# Substitutions in a nanobody against an actinomycete alpha-1,6-glucosidase domain-containing protein

The nanobody covers a surface of helices, loops and a short strand, where arginines lie beside a largely nonpolar ridge. The target is an alpha-1,6-glucosidase domain-containing protein from Actinomycetes, possibly represented here by a single domain.

Target sequence: MDAARARYGELLRIRASSPAFALGTLEEVQRRLSFPDSAEGVITMHVDTEGLDPRWRSVTVVFNATPAEHTQAMPSPAGREVALHPVQAGSADPVVRTASADRATGTLTVPARTVAVFVGV

Starting nanobody: QVQLAESGGGLVQPGGSLRLSCSASGGSERILEMGWYRQAPGKQRELVASIIIVLNDRTNYADSVKGRFTISRDNVEKRVYLEMNNLKPEDTAVYYCNAWTARADYWGQGTQVTVSS

Structure prediction before any mutation:
């Protein structure tokens, strides 16, 4: 239970820290938000935050509800640096800390039953 | 838990330079990112520069300061500097040090930077 509480607290902190999660108009939603194709049991949410977020150029959330590790194609072209969100890179849960982005293969790796947040820098 | 102490603010003429320093102490939480924000009277607090320790010291800068300001970290990871060159009147603000951990962000008390002839 403590690990689950820590994961939720970390995700709430991430949500509160970025305008990517509070787009104010339908026009902004249509322009910035997309849901790239994913496997059954996986949802990938991508937000283009160029000009919106002072820290990040994009935010990608991968919801892996499956019992296995998932590898997701990055929503953006190779060449943009993408990394696990700093809050999760320092997560209290070591499983969450294993989520990763691989620039060479253009993939995001997300542990079983894990929500991982990746940022374009 | 984490305590931040800023230094280096002051009054300077346009075109001048200042170096801000921020030290972090206390707490057992790992610091993930440190940075500088500023707030001018009547304006919202804005990011000036940040260094993301857990992302191999990647730096970010506000467009308004690129090429003039440099953020750096010493080797022990608990002190950051902001070198401010070619200062302009619009850089006048209270500058706040900020540190991020997995549980919270922490702020210093602020140091005044005034650029005036």
């Amino acid at each position: 239970m403590d690990a689950a509480r820590a994961r939720y607290g970390e995700l709430l902190r991430i949500r509160a820290s970025s305008p990517a999660f509070a787009l104010g108009t339908l026009e902004e939603v249509q322009r910035r938000l997309s849901f790239p194709d994913s496997a059954e049991g996986v949802i990938t949410m991508h937000v283009d935050t160029e000009g919106l977020d002072p820290r990040w150029r994009s935010v990608t959330v991968v919801f892996n509800a499956t019992p296995a590790e998932h590898t997701q194609a990055m929503p953006s072209p190779a060449g943009r640096e993408v990394a696990l969100h700093p809050v999760q890179a320092g997560s209290a849960d070591p499983v969450v800390r294993t989520a990763s982005a691989d620039r060479a293969t253009g993939t995001l790796t997300v542990p079983a039953r894990t929500v991982a947040v990746f940022v374009g820098v | 838990q984490v305590q931040l102490a800023e230094s280096g603010g002051g009054l300077v003429q346009p075109g001048g330079s200042l170096r801000l320093s921020c030290s972090a102490s206390g707490g057992s939480e790992r610091i993930l990112e440190m940075g500088w924000y500023r707030q001018a009277p009547g304006k919202q607090r804005e990011l000036v520069a940040s260094i993301i320790i857990v992302l191999n010291d990647r730096t970010n800068y506000a467009d308004s300061v690129k090429g003039r300001f440099t953020i750096s970290r010493d080797n022990v990871e608990k002190r950051v500097y902001l070198e401010m060159n070619n200062l302009k009147p619009e850089d006048t603000a209270v500058y706040y040090c900020n540190a991020w951990t997995a549980r919270a962000d922490y702020w210093g008390q602020g140091t005044q930077v005034t650029v005036s002839s």

Numbering runs sequentially along each chain rather than following an antibody scheme. Initially, the binder's CDR1 and CDR2 loops rest on the ridge around target P86 and V87, CDR3 reaches target R13 on a helix, and binder E33 pairs with target R55 in a loop.

All structures and binding effects are computed and would need confirmation by experiment. Each variant is compared with the reference, the best design up to that point.

## 1. V54A

Predicted affinity decreases with V54A. In CDR2, the valine packs against target P86 and A89, whereas the alanine variant has no reliable pose. Removing two methyl groups may weaken a contact that this reference depends on.

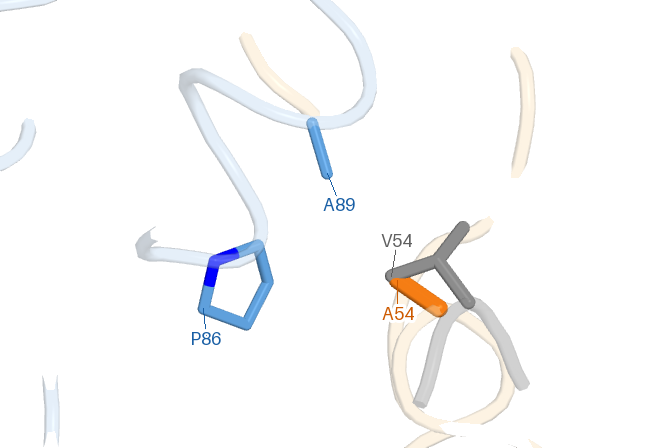
V54A near target P86 and A89, with the old side chain gray, the new one orange and target residues blue, as in all close-ups. The close-ups each come from a single predicted structure, whose polar contacts are dashed; the text counts only contacts that most of the models share.

## 2. R103Q

R103Q leaves predicted affinity about the same, and the reference is kept. This CDR3 arginine only grazes target R13, so it probably contributes little. The glutamine variant cannot be placed with confidence, leaving its contacts unknown.

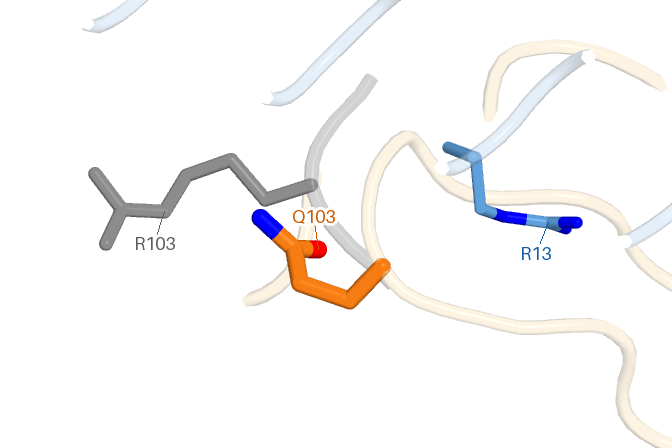
R103Q beside target R13.

## 3. I52E

With I52E, predicted affinity decreases. The CDR2 isoleucine lies against target W56 and P86, and the variant's pose is uncertain. A carboxylate is probably a poor match for these rings, which offer little to compensate for its lost hydration.

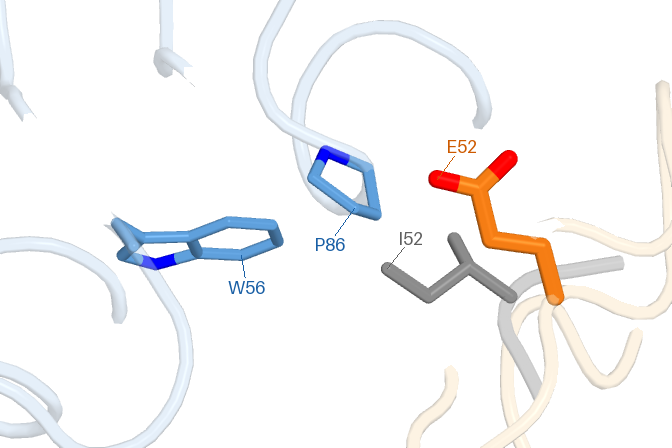
I52E laid onto the reference pose, with target W56 and P86.

## 4. L32G

L32G decreases predicted affinity. The CDR1 leucine covers target V87, and no dependable pose emerges for its replacement. Glycine has no side chain to make this hydrophobic contact and may also loosen the loop.

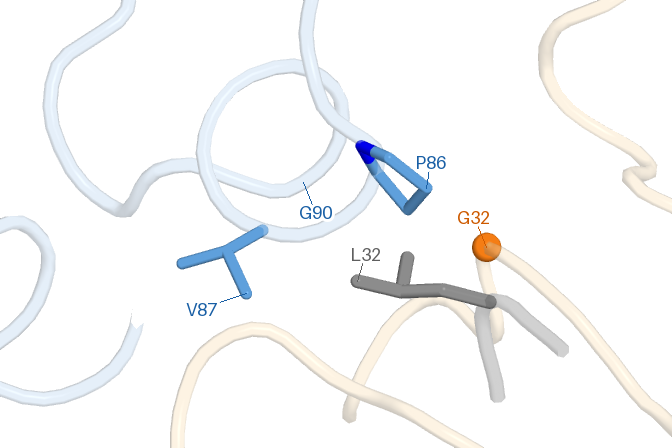
L32G with target P86, V87 and G90.

## 5. L55G

A decrease in predicted affinity follows L55G. This CDR2 leucine only brushes target A83, L84 and P86, and the variant's placement is unresolved. Such light contacts do not readily explain the loss, although glycine could make CDR2 more flexible.

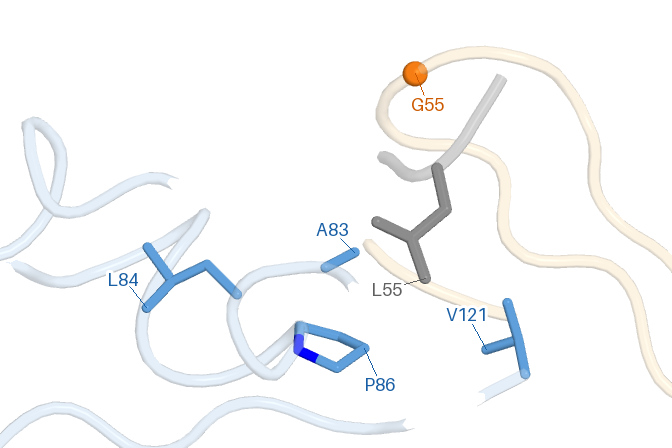
L55G superimposed on the reference pose, with target A83, L84, P86 and V121.

## 6. A102L

Predicted affinity increases with A102L, which becomes the reference. The CDR3 alanine makes only marginal contact with target R13. Leucine packs on target V87, and its backbone hydrogen-bonds to R13. The added nonpolar coverage and polar anchor appear to outweigh the loss of packing between binder R58 and target V121.

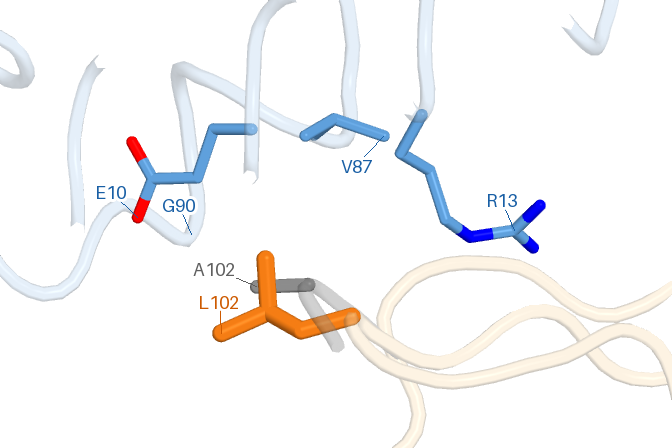
A102L among target E10, R13, V87 and G90.

## 7. W100M

W100M increases predicted affinity and is carried forward. The CDR3 tryptophan spans target R13, S17, R55, H85 and V87, while methionine settles against R55, H85 and P86.

In the framework, binder Y37 gains packing and a hydrogen bond with target R55, and binder L47 forms a backbone hydrogen bond with target P54. Binder E33 loses its salt bridge to target R55. The slimmer, flexible side chain may let the surrounding interface seat better.

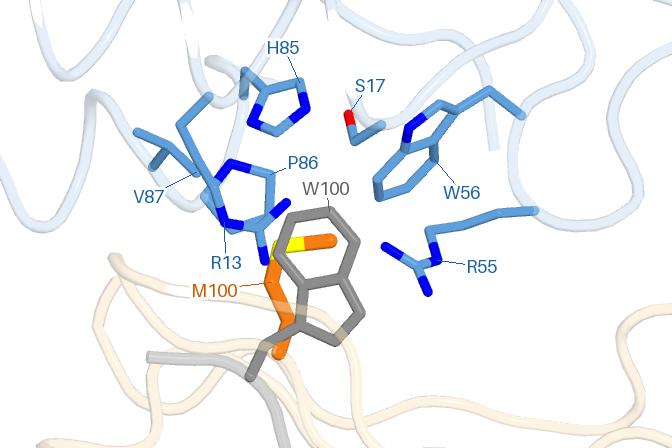
W100M with target R13, S17, R55, W56, H85, P86 and V87.

## 8. V54F

Predicted affinity decreases sharply for V54F. In the current reference, the valine sits against target A89 and G90, and the phenylalanine variant has no credible pose. These small residues put the target's helical backbone close to CDR2, probably leaving too little room for a ring.

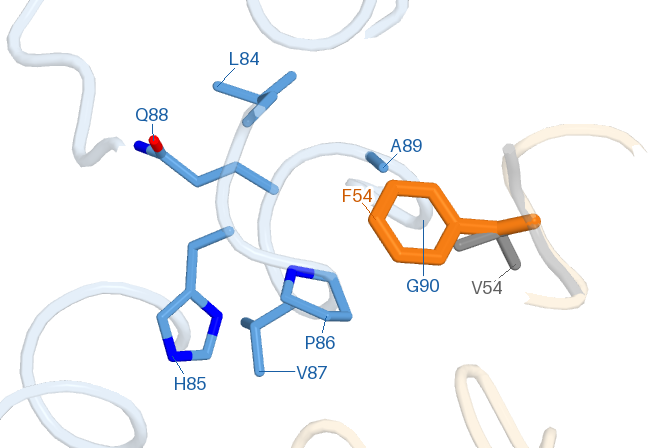
V54F overlaid on the reference pose, with target L84 through G90.

## 9. D105T

D105T causes a large decrease in predicted affinity. The CDR3 aspartate forms salt bridges with both target R13 and R55, whereas neutral threonine offers only a hydrogen bond to R13.

Binder E33 regains its salt bridge with target R55, but hydrogen bonds are lost from binder L47, R58 and N98 to target P54, V82 and R55, respectively. The negative charge at position 105 seems to organize both arginines.

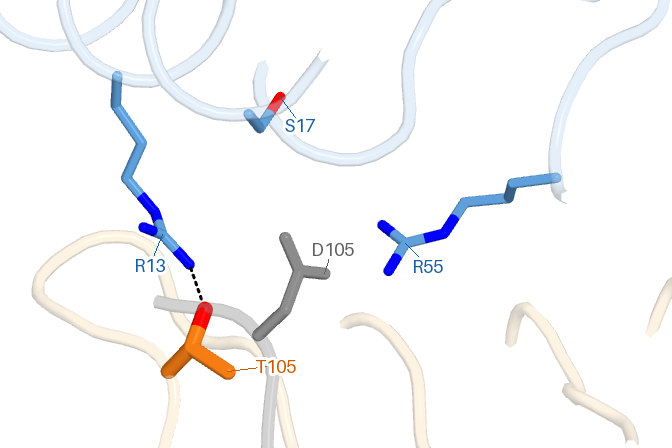
D105T with target R13, S17 and R55.

## 10. E33L/A104D

Together, E33L/A104D increase predicted affinity, and both enter the reference. In CDR1, a glutamate packed on target P86 gives way to a leucine that lightly touches target W56 and P86. Position 104 in CDR3 keeps its backbone hydrogen bond to target R13, while binder N98 loses its bond to target R55.

Removing a charge from the nonpolar ridge could help, as could adding one near target R13. The two effects cannot be separated here.

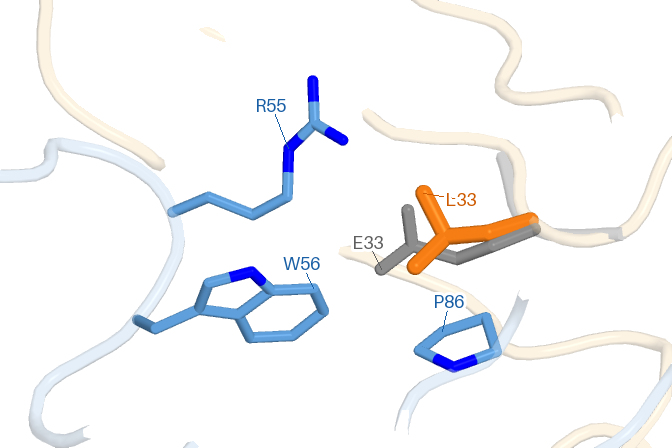
The E33L substitution with target R55, W56 and P86.

## 11. R103Q

On this background, R103Q produces no appreciable change in predicted affinity and is not retained. Arginine and glutamine both skim target R13, consistent with a side chain at the margin of the interface.

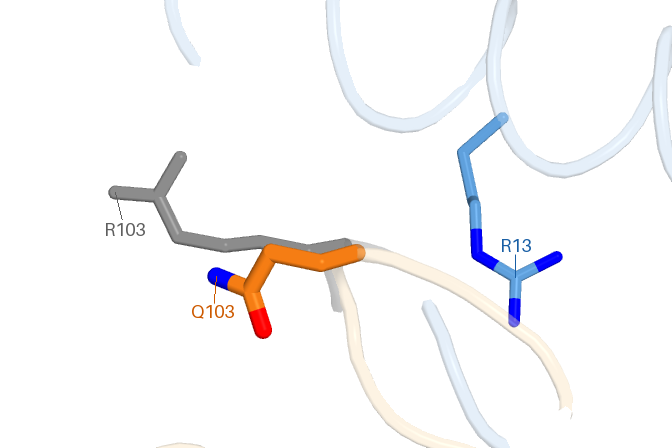
R103Q next to target R13.

## 12. R58H

For R58H, predicted affinity decreases substantially. The CDR2 arginine forms a salt bridge with target E81 and a hydrogen bond to the backbone of target V82. Histidine, shorter and mostly neutral, packs and hydrogen-bonds with E81 alone.

Target R55 also loses its hydrogen bond with binder Y37 and its packing with binder M100. Arginine's reach and charge probably secure this edge of the interface.

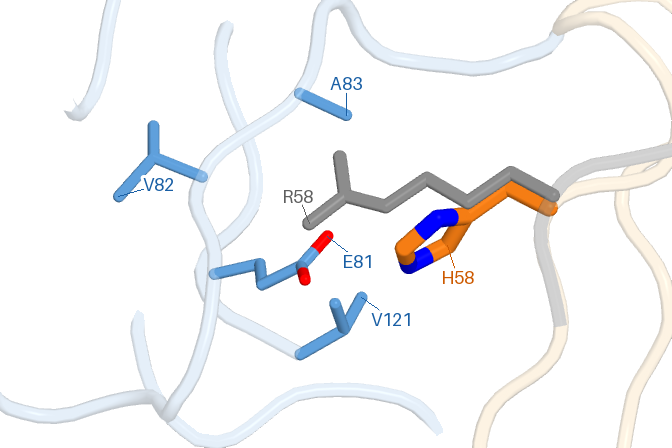
R58H with target E81, V82, A83 and V121.

## 13. L32E

L32E brings a steep decrease in predicted affinity. The leucine now packs on both target P86 and V87, and the glutamate variant cannot be positioned reliably. As with glycine, a hydrophobic contact is presumably lost, here with the further cost of a charge facing the ridge.

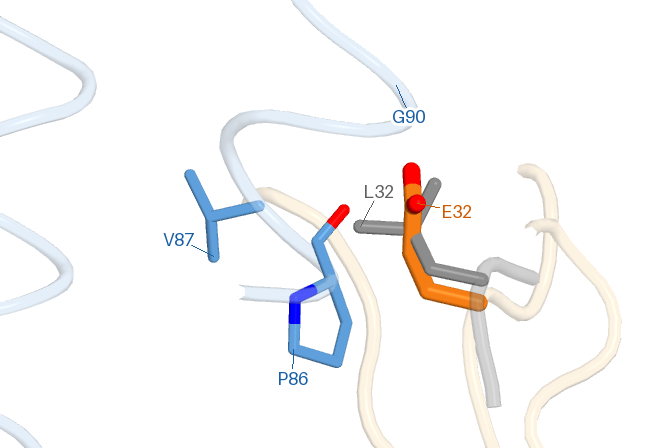
L32E near target P86, V87 and G90.

## 14. M100W/R103D

Predicted affinity decreases markedly with M100W/R103D. In the reference, methionine packs on target R55, H85 and P86, and binder R103 has only slight contact with target R13. The variant's binding mode is uncertain.

The earlier comparison at position 100 makes tryptophan's bulk a plausible cause, but aspartate at 103 is untested alone and may contribute.

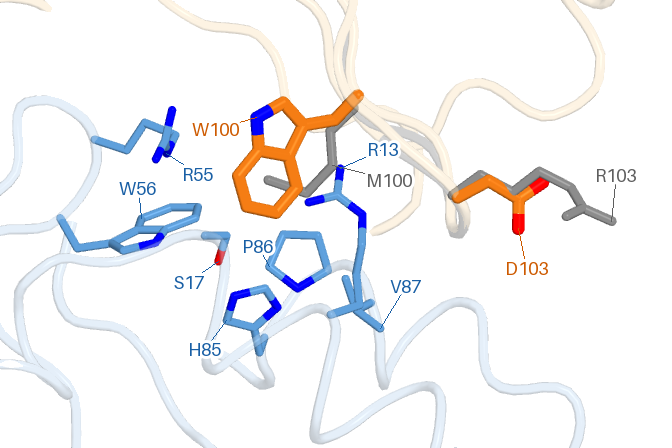
M100W/R103D with target R13, S17, R55, W56, H85, P86 and V87.

## 15. L33Y

An increase in predicted affinity accompanies L33Y, making this variant the reference. Where leucine just reaches target W56 and P86, tyrosine packs against both and against target R55. Its broad ring probably fills space that leucine leaves open.

Binder M100 extends its packing to target W56 and V87, and binder R30 hydrogen-bonds to the backbone of target G90. Binder Y37 gives up its hydrogen bond to target R55.

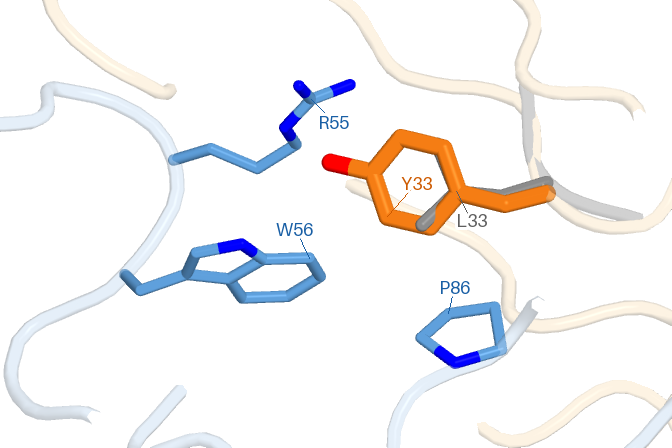
L33Y with target R55, W56 and P86.

## 16. R103Q

Predicted affinity is again essentially unchanged by R103Q, so the reference stands. Neither side chain does more than graze target R13, suggesting that the positive charge at 103 is dispensable.

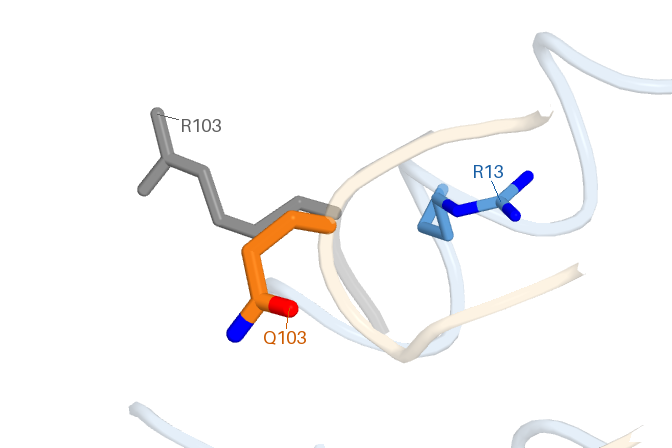
R103Q alongside target R13.

## 17. V54A

This time V54A has little effect on predicted affinity, and valine is retained. Alanine keeps the contact with target A89 but loses target P86, while binder L32 gains packing on target G90. The contrast with variant 1 suggests that contacts acquired since then reduce the dependence on valine.

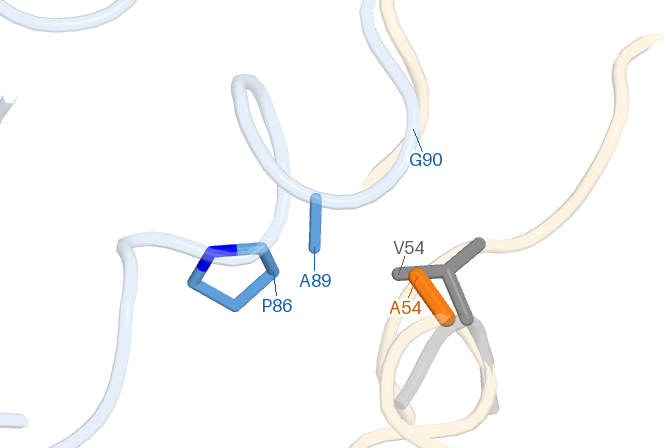
V54A with target P86, A89 and G90.

## 18. E29V

With E29V, predicted affinity holds roughly steady and the reference is unchanged. Neither residue at this CDR1 position contacts the target consistently, which probably explains the tolerance of such different chemistry.

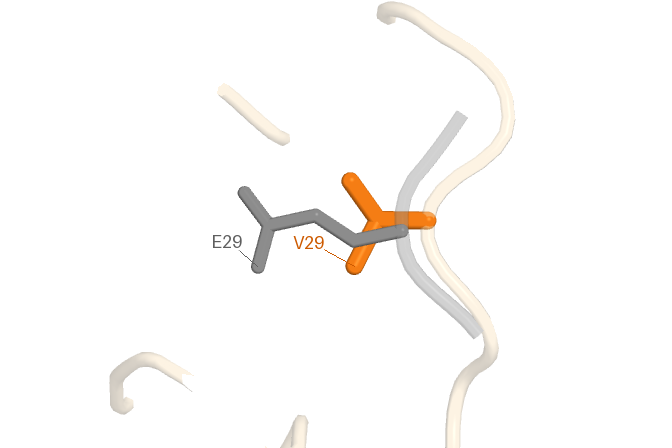
E29V, with no target residue close enough to be drawn.

## The best design and what the target favors

The best design is variant 15, which differs from the start by E33Y/W100M/A102L/A104D. Its predicted affinity is far higher, and its interface is modelled with confidence.

Final nanobody: QVQLAESGGGLVQPGGSLRLSCSASGGSERILYMGWYRQAPGKQRELVASIIIVLNDRTNYADSVKGRFTISRDNVEKRVYLEMNNLKPEDTAVYYCNAMTLRDDYWGQGTQVTVSS

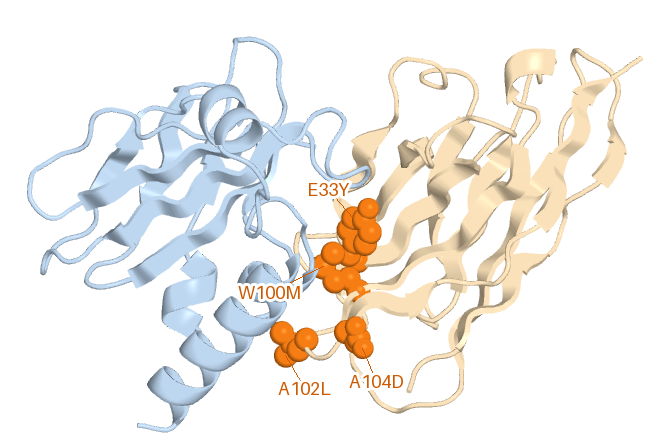
The whole final complex, with the target pale blue, the binder pale orange and side chains that differ from the start as orange spheres.

The predictions favor nonpolar coverage of the target's P86–V87 ridge and nearby W56. Binder L32, I52 and L102 supply branched aliphatic side chains, Y33 adds an aromatic ring, and flexible M100 reaches from target R55 to V87. Binder position 54 suits a small hydrophobic residue, and leucine is preferred to glycine at 55.

Around this core, the predictions favor complementary charges: binder D105 between target R13 and R55, and binder R58 against target E81 and the V82 backbone. The backbones of binder T101 and D104 also hold target R13, although the separate value of aspartate at 104 is unresolved. Binder positions 29 and 103 tolerate valine and glutamine, respectively.

The substitutions to avoid, by these predictions, are glutamate at binder 32 or 52, glycine at 32 or 55, bulky rings at 54 or 100, and those that remove the charge of D105 or R58.